# Fitting a nanobody to ribosomal protein uL22

A lysine projects from a helix of the target, bacterial large ribosomal subunit protein uL22, and the nanobody studied here surrounds it. Lysine offers a partner two kinds of chemistry: a hydrocarbon stem to pack against and a positive tip to pair with. All the structures and outcomes that follow are computed predictions, and real binding may differ.

Target sequence: MVSKALLKYTRTSPKKARVILDLIRGSGVEEAFATLASVKRRHAPIIAKLLKSAVANASEKGHTDTESLYIKEAYASQGPAIKRFRPRAMGRAYPRKRRTSHITLVLEERGL

Starting nanobody: QWQLVESGGGLVQAGGSLRLSCTASGFTISTYIMGWYRQTAGNEREWVAFIFSDGFLVYADSVKGRFTISRDNAKNTVYLQMNSLKPEDTAVYYCAAEKFEFSGDGVYVTEYWGQGTPVTVSS

Backbone model:
């Protein structure tokens, strides 16, 4: 049984998110929560909440043995950049892009 | 309306025990993820333990083996048994209820928070 959680438009670079995601990929759910609590990174709480939603989704879909769940996939993908228009009369450079990320967690039962 | 009310906090010597209780009114906790969080002055609130509706438990490493979360759906109450308390456990402890609802157009989160109960562990 597979559960997926996606968080769109996170205000972080994919690189910063991947630092945290690399720590939890392949971990059981309990281990992953403990890892996220111990990591002193700004985005760890957001990723912990996303993991919580993925576990809740698995439970809602059926009779999942939550203790057997592990993080099969954990990745960040680049989201759309946000641009602002600046009038030519101001003489300013074109507004810089603000990066966003999409964070995906995929849970699966061990023993496939 | 709905409420979460914590009780059981106070002053205790290091090595001692406390049992926190959190009773919900205005909603039933049976389908919620129930959790305990704590906060010290000047710091962000951190989770301590939580229990999923199916009984799955998660503990922070700093409390594992010393704290036990449990729920009693009939009393609409969640508990935190805190044993072998240390001065670093001093904080305001908050009870929270979270429910995720999944539909075709997204995920909806309902969150309720208690007012907090202070715990002081003296050496």
């Amino acid at each position: 049984m597979v559960s997926k959680a996606l968080l769109k438009y996170t205000r972080t670079s994919p690189k910063k998110a991947r630092v945290i995601l690399d720590l939890i990929r392949g971990s059981g759910v309990e281990e992953a929560f403990a890892t996220l609590a111990s990591v002193k990174r700004r985005h760890a709480p957001i990723i912990a909440k996303l993991l919580k939603s993925a576990v809740a989704n698995a439970s809602e879909k059926g009779h999942t043995d939550t203790e057997s769940l592990y993080i099969k996939e954990a990745y960040a993908s680049q989201g759309p950049a946000i641009k602002r228009f600046r009038p030519r009369a101001m003489g300013r450079a074109y507004p810089r892009k603000r990066r966003t990320s999409h964070i995906t967690l995929v849970l699966e039962e061990r023993g496939l | 309306q709905w409420q979460l009310v914590e009780s059981g906090g106070g002053l205790v010597q290091a090595g001692g025990s406390l049992r926190l209780s959190c009773t919900a009114s205005g909603f039933t906790i049976s389908t919620y993820i129930m959790g305990w969080y704590r906060q010290t002055a000047g710091n962000e609130r951190e989770w301590v333990a939580f229990i999923f509706s199916d009984g799955f438990l998660v503990y922070a490493d700093s409390v594992k083996g010393r704290f036990t979360i449990s729920r009693d759906n009939a009393k609409n109450t969640v508990y935190l048994q805190m044993n072998s308390l240390k001065p670093e456990d001093t904080a305001v402890y908050y009870c929270a209820a979270e429910k995720f609802e999944f539909s075709g157009d997204g995920v909806y989160v309902t969150e309720y928070w208690g007012q907090g109960t202070p715990v002081t562990v003296s050496s």

Residues are numbered sequentially along each chain, with no antibody numbering scheme. The lysine is target Lys52. Binder Ile33 in the CDR1 loop, Phe50 and Phe52 in CDR2, and Phe100 in CDR3 lie against it, while binder Tyr37 makes a hydrogen bond to it and Glu98 a salt bridge. Each variant is made from the running best, initially the starting nanobody, and compared with it.

## CDR3 along the target's helix and strand

What does G104S do in the middle of CDR3?

Result: The variant scores about level with the start and is not kept. Serine adds a hydroxyl and restricts the backbone more than glycine does, but neither residue makes a lasting contact with the target here.

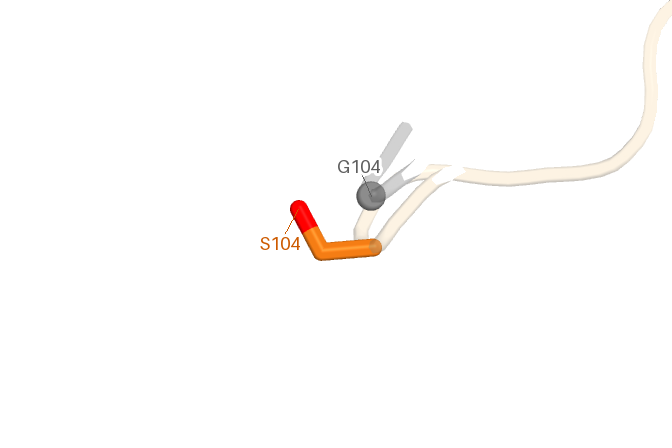
G104S, with the old side chain in gray and the new in orange; target residues, blue in the close-ups, are too distant to be drawn here. These views use one predicted model apiece and draw its polar contacts as dashes; the text follows the consensus of the predictions, so the two can differ.

How does the same loop respond to F102P?

Result: It is predicted to bind worse, so the start remains the running best. Binder Phe102 rests on target Ala56, Asn57 and Glu60, whereas the proline variant cannot be placed reliably. Losing the broad ring, constraining the backbone, or both may be responsible.

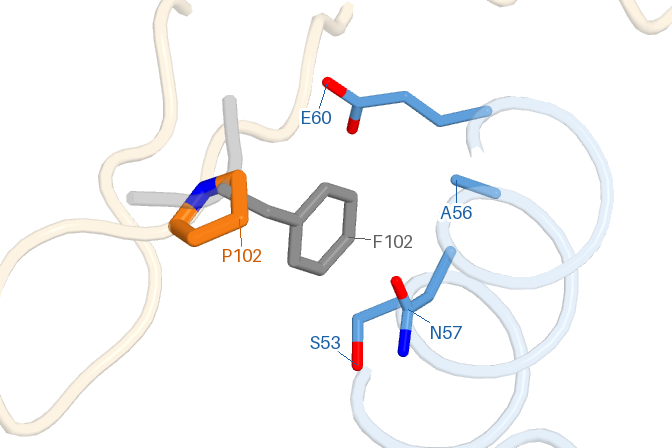
F102P laid onto the earlier design's pose, beside target Ser53, Ala56, Asn57 and Glu60.

What if F102H and G104S are made together?

Result: The pair scores above the start and becomes the running best. Binder His102 sits against target Ala5, Ser53 and Asn57 and hydrogen bonds to the backbone of that serine, which a phenylalanine ring cannot do. The backbone of binder Ser104 now bonds to target Lys8. Elsewhere, binder Phe56 leaves target Glu30, and binder Phe100 leaves target Ala56. Since G104S alone changes little, histidine seems the likelier cause, though the two may cooperate.

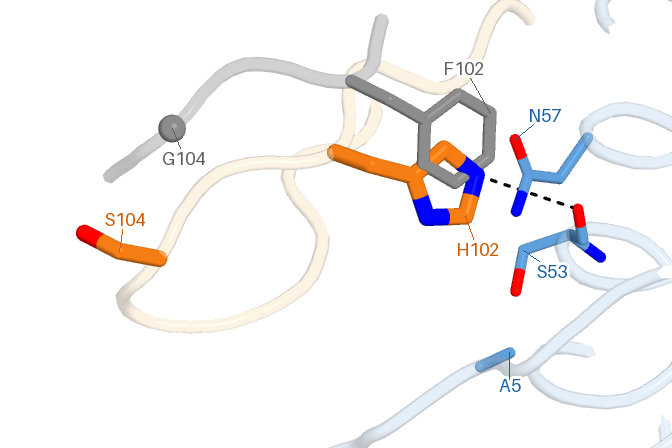
F102H and G104S, with the old binder laid onto the new pose near target Ala5, Ser53 and Asn57.

Does lengthening an acidic CDR3 side chain, D105E, make a difference?

Result: Predicted binding is better, and Glu105 is carried forward. Both acids only graze target Lys8, so the local contacts do not explain the gain, although a longer reach might suit that positive charge. Over in CDR2, binder Ser53 and the backbone of binder Asp54 gain hydrogen bonds to target Ser59.

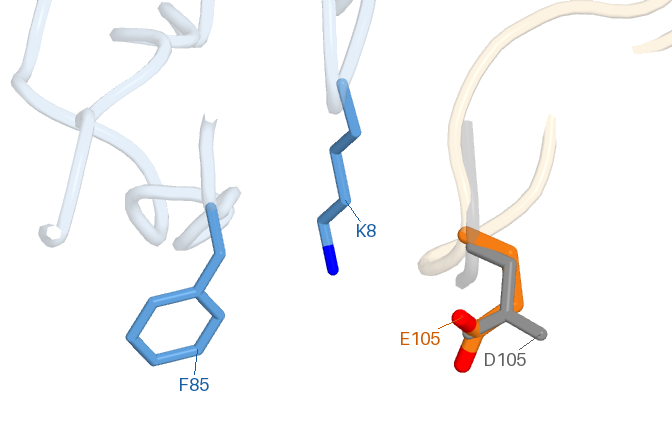
D105E with target Lys8 and Phe85.

What follows from E111M, near the end of CDR3?

Result: This variant scores far below the running best and is set aside. Binder Glu111 forms a salt bridge with target Lys49; with methionine, no dependable arrangement of the complex emerges. Methionine is similar in length but uncharged, which suggests that the charge pairing is what matters.

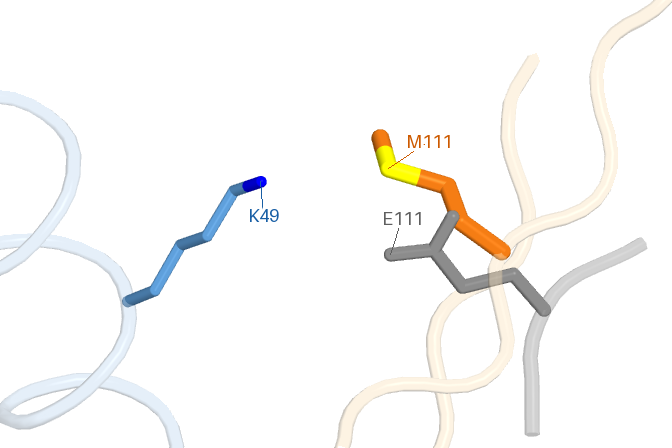
E111M beside target Lys49.

## The CDR2 turn and the middle of CDR3

How do D54L in CDR2 and G106F in CDR3 fare as a pair?

Result: Together they are predicted to bind far worse, and neither is kept. Binder Asp54 hydrogen bonds to target Ser59 and Thr66, while leucine merely leans on Ser59. Binder Gly106 brushes target Leu6, and phenylalanine there finds no steady partner. The hydrogen bonds from binder Ser53 and His102 also disappear. The lost polar contacts are a plausible cause, but this variant cannot divide the blame between its substitutions.

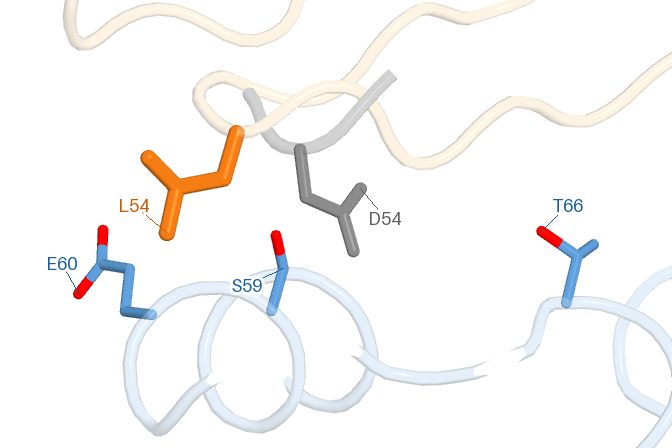
D54L with target Ser59, Glu60 and Thr66.

What happens when V107S puts a small polar residue into CDR3?

Result: The design falls far below the running best, so Val107 stays. This binder valine makes a backbone-to-backbone hydrogen bond with Leu6 on a target strand. Serine only skims target Leu6, Leu7 and Ser53. Binder His102 gains a bond to target Asn57, but CDR2 loses bonds to target Ser59. Branched valine favors an extended backbone, so it may hold the loop in shape for pairing with the strand.

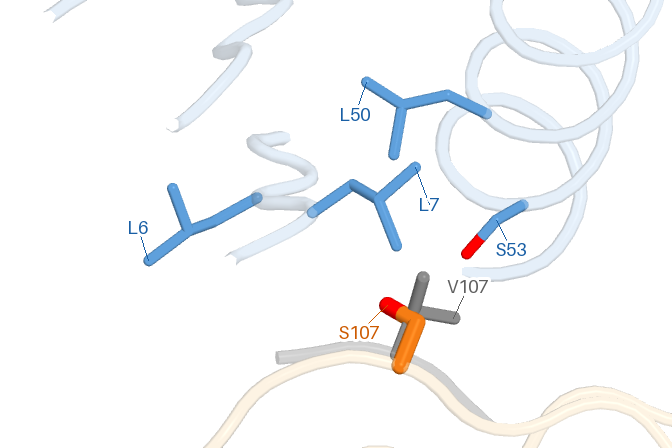
V107S among target Leu6, Leu7, Leu50 and Ser53.

What is the effect of D54G, which removes a side chain from the CDR2 turn?

Result: Binding is predicted to be worse, and the running best stands. Glycine keeps the backbone hydrogen bond to target Ser59 but cannot make aspartate's side-chain bonds to Ser59 and Thr66. Nearby contacts shift: the backbone of binder Leu57 picks up target Thr66, while binder Ser53 lets go of target Ser59. The new contacts apparently do not make up for the old.

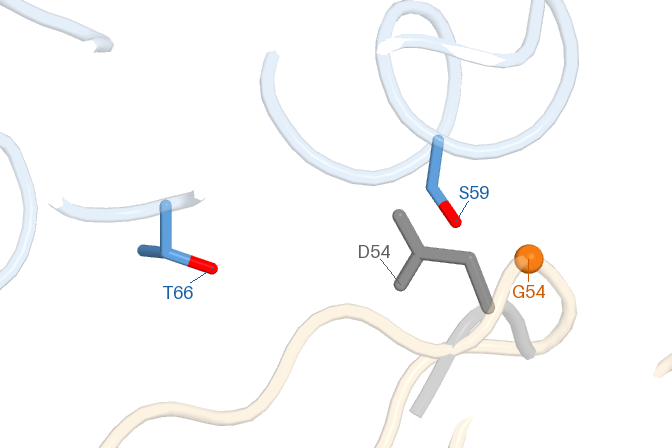
D54G beside target Ser59 and Thr66.

Where does the combination of D54S and H102Y rank?

Result: It scores below the running best and is dropped. Binder Ser54 still bonds to target Ser59 but misses Thr66. Binder Tyr102 makes only glancing contact with target Asn57 and lacks histidine's bond to the target Ser53 backbone. Serine may be too short or tyrology too bulky; the effects cannot be separated here.

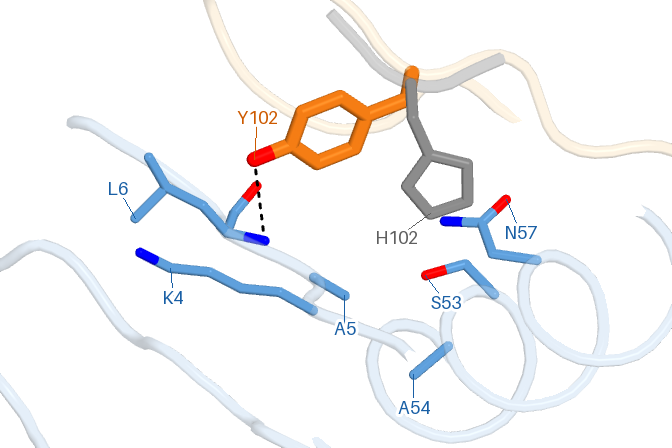
H102Y with target Lys4, Ala5, Leu6, Ser53, Ala54 and Asn57.

What comes of trading a ring for an acid in CDR3, with Y108E?

Result: The variant is predicted to bind better and takes over as the running best. Neither residue has a persistent contact with the target, so the contacts offer no explanation. One possibility is longer-range attraction to a target rich in lysine and arginine.

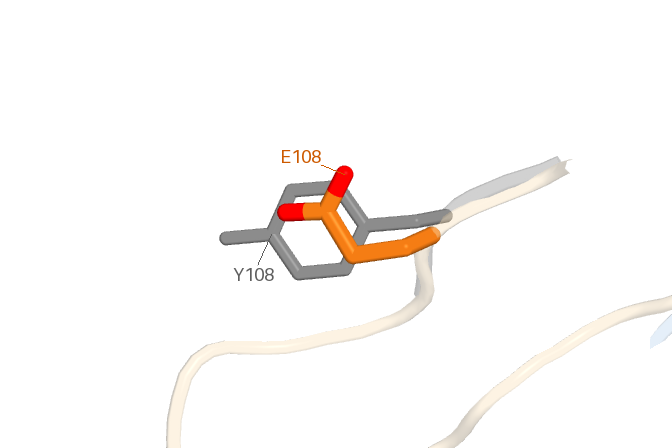
Y108E, with no target residue near enough to be drawn.

## The nonpolar face of CDR1 and CDR2

How does the center of the interface respond to F52R?

Result: Far worse binding is predicted, and Phe52 is retained. This binder ring covers target Lys52, Val55 and Ala56, and the arginine variant has no trustworthy placement. Arginine would bring a positive charge onto a largely nonpolar patch beside a lysine, probably an unfavorable match on both counts.

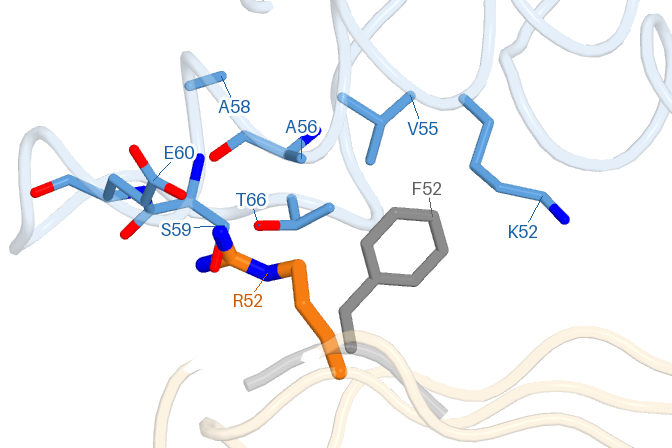
F52R laid onto the earlier design's pose, with target residues including Lys52, Val55, Ala56 and Ser59.

And what of F56T, farther along CDR2?

Result: It scores far below the running best and is not adopted. Binder Phe56 spans target Val29, Val55, Thr66 and Glu67. With threonine the binder's position becomes uncertain, plausibly because so short a side chain cannot fill the space among these residues.

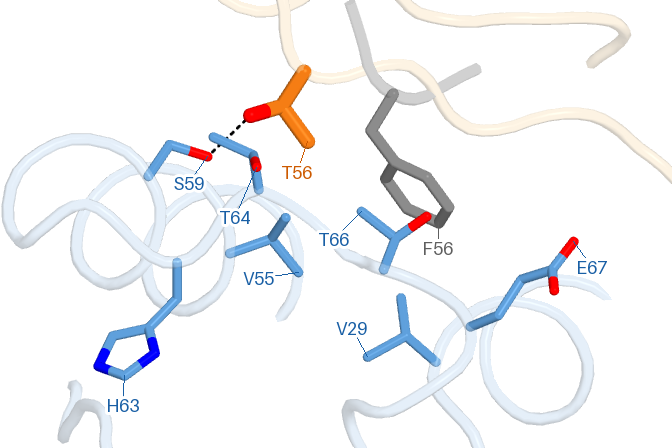
F56T with target residues including Val29, Val55, Thr66 and Glu67.

What does trimming one carbon from CDR1, with I33V, do?

Result: Valine scores above isoleucine and joins the running best. Both touch target Lys52 and Ala56, and the differences lie with their neighbors. Binder Phe52 gains contact with target Phe33, binder Phe100 regains target Ala56, and the backbone of binder Ser53 bonds to target Ser59. The smaller residue may let the surrounding loops settle closer.

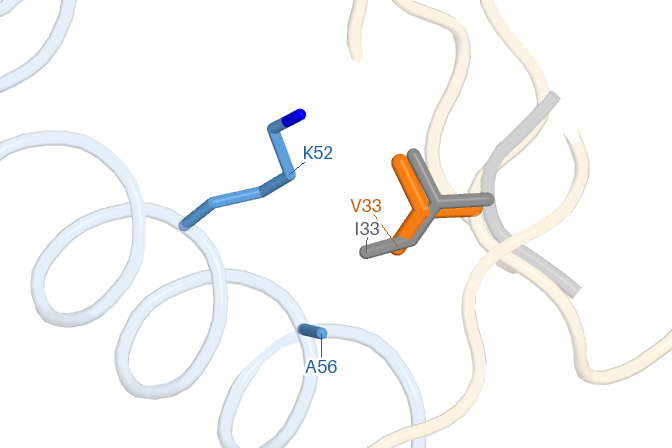
I33V against target Lys52 and Ala56.

## Around target Asn57 and Ser59

What does D54L do on its own?

Result: Alone, it is predicted to bind far worse, so Asp54 stays. Leucine lies against target Ser59 and Glu60 without aspartate's hydrogen bonds. Binder Phe56 shifts from target Val29 toward Thr64, Asp65 and Leu69, and binder Trp47 and Phe52 lose target Ala37 and Phe33, respectively. A large loss thus needs no help from G106F, and the polar bonds appear to keep the surrounding rings in position.

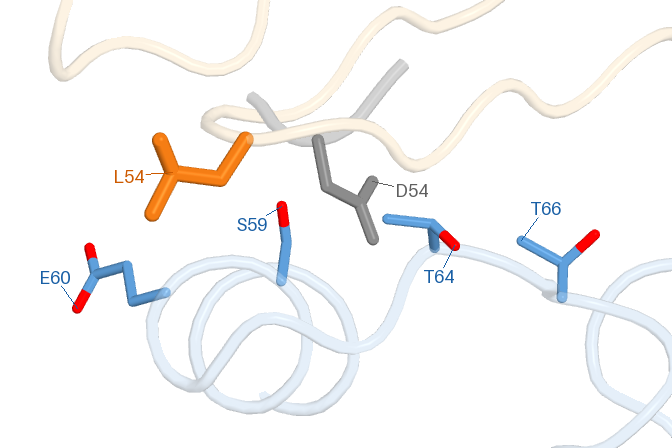
D54L with target Ser59, Glu60, Thr64 and Thr66.

How does D54S fare alongside S104G?

Result: This pair scores below the running best and is left behind. Binder Gly104 preserves the backbone bond to target Lys8. Binder Ser54 bonds to target Ser59 and touches Thr64, but the bond to Thr66 is gone, as are those from binder Ser53 to target Ser59. The contacts point toward position 54, although D54S is not isolated.

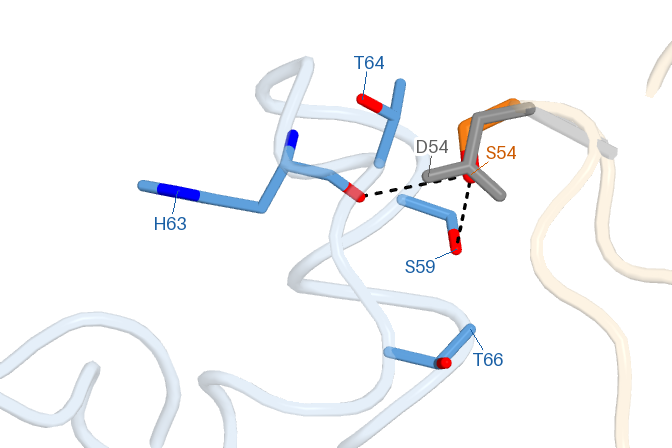
D54S with target Ser59, His63, Thr64 and Thr66.

What if H102F restores the starting residue in CDR3?

Result: The variant is predicted to bind worse, and His102 remains. Phenylalanine touches the same target residues, Ala5, Ser53 and Asn57, but makes no hydrogen bond to the serine's backbone. This single substitution isolates histidine's advantage, and that bond is its likely source.

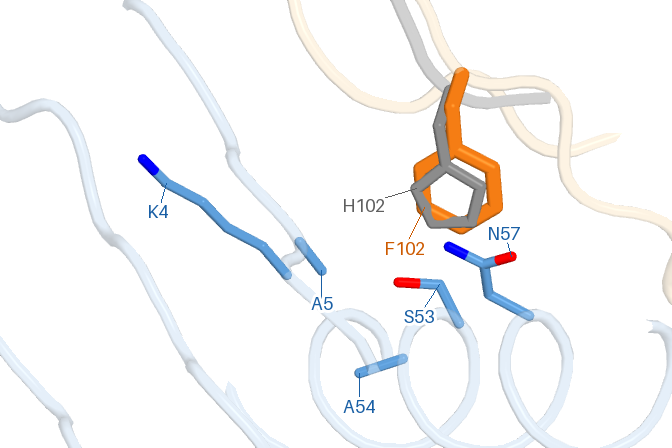
H102F among target Lys4, Ala5, Ser53, Ala54 and Asn57.

## CDR3 beside target Lys49

Does a larger side chain, V109L, change the ranking?

Result: Predicted binding is about the same, and the running best is unchanged. Binder Val109 has no regular contact with the target, whereas leucine reaches target Lys49. An added contact need not bring an advantage.

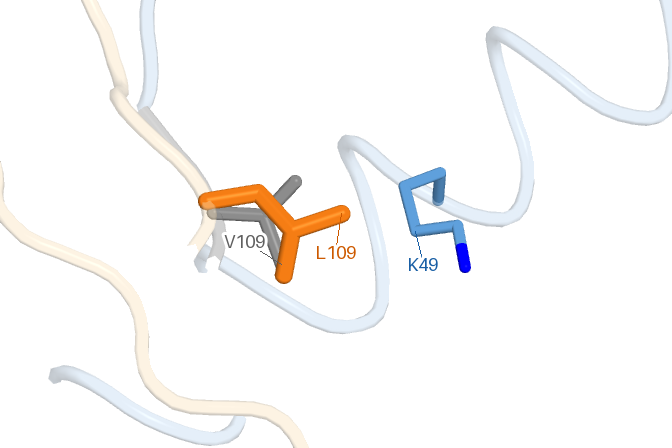
V109L beside target Lys49.

And a smaller one, V109A?

Result: It scores roughly even with the running best and is not carried forward. Alanine scarcely meets target Lys49, and binder Glu98 loses its salt bridge to that lysine. Perhaps the loss is tolerated because binder Glu111 still pairs with it.

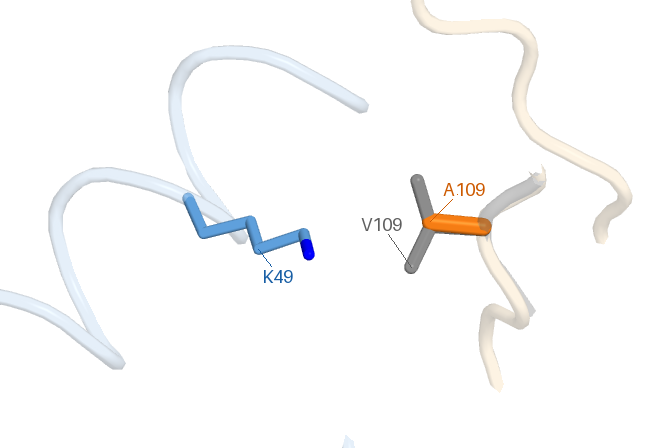
V109A beside target Lys49.

## The whole interface

The best design overall carries I33V, F102H, G104S, D105E and Y108E. It is predicted to bind far better than the start, with a confidently modelled interface in which binder Glu105 forms a salt bridge with target Lys8.

Final nanobody: QWQLVESGGGLVQAGGSLRLSCTASGFTISTYVMGWYRQTAGNEREWVAFIFSDGFLVYADSVKGRFTISRDNAKNTVYLQMNSLKPEDTAVYYCAAEKFEHSSEGVEVTEYWGQGTPVTVSS

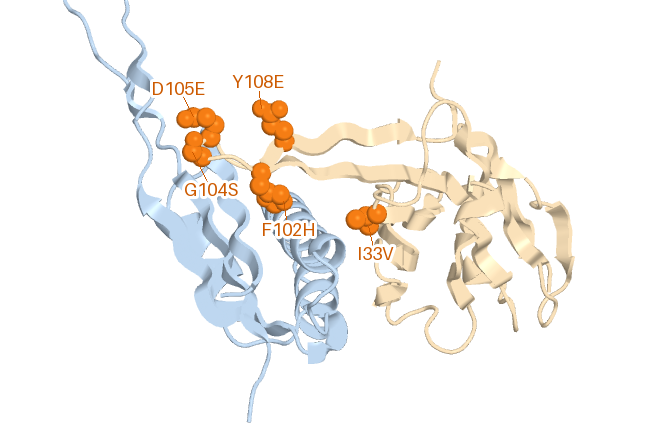
The final complex, with the target in pale blue, the binder in pale orange and the side chains that differ from the start as orange spheres.

The predictions favor an aromatic face over target Val29, Phe33, Val55, Ala56 and the stem of Lys52. Binder Phe52 and Phe56 appear central to it, with valine preferred to isoleucine at neighboring position 33. Binder Trp47, Phe50 and Phe100 extend this face, and Tyr37 and Glu98 meet the lysine's tip, though no variant tests these five.

Around that core, the predictions favor closely matched polar groups on the binder: Asp54 for target Ser59 and Thr66, His102 for the backbone of target Ser53, and Glu111 for target Lys49. They also favor binder Val107 where CDR3 pairs with the target strand, and glutamate at binder positions 105 and 108. Position 109 accepts alanine, valine or leucine about equally.

The binder changes they weigh against are leucine or glycine at 54 (and probably serine), arginine at 52, threonine at 56, proline or phenylalanine at 102, serine at 107, and methionine in place of the acid at 111.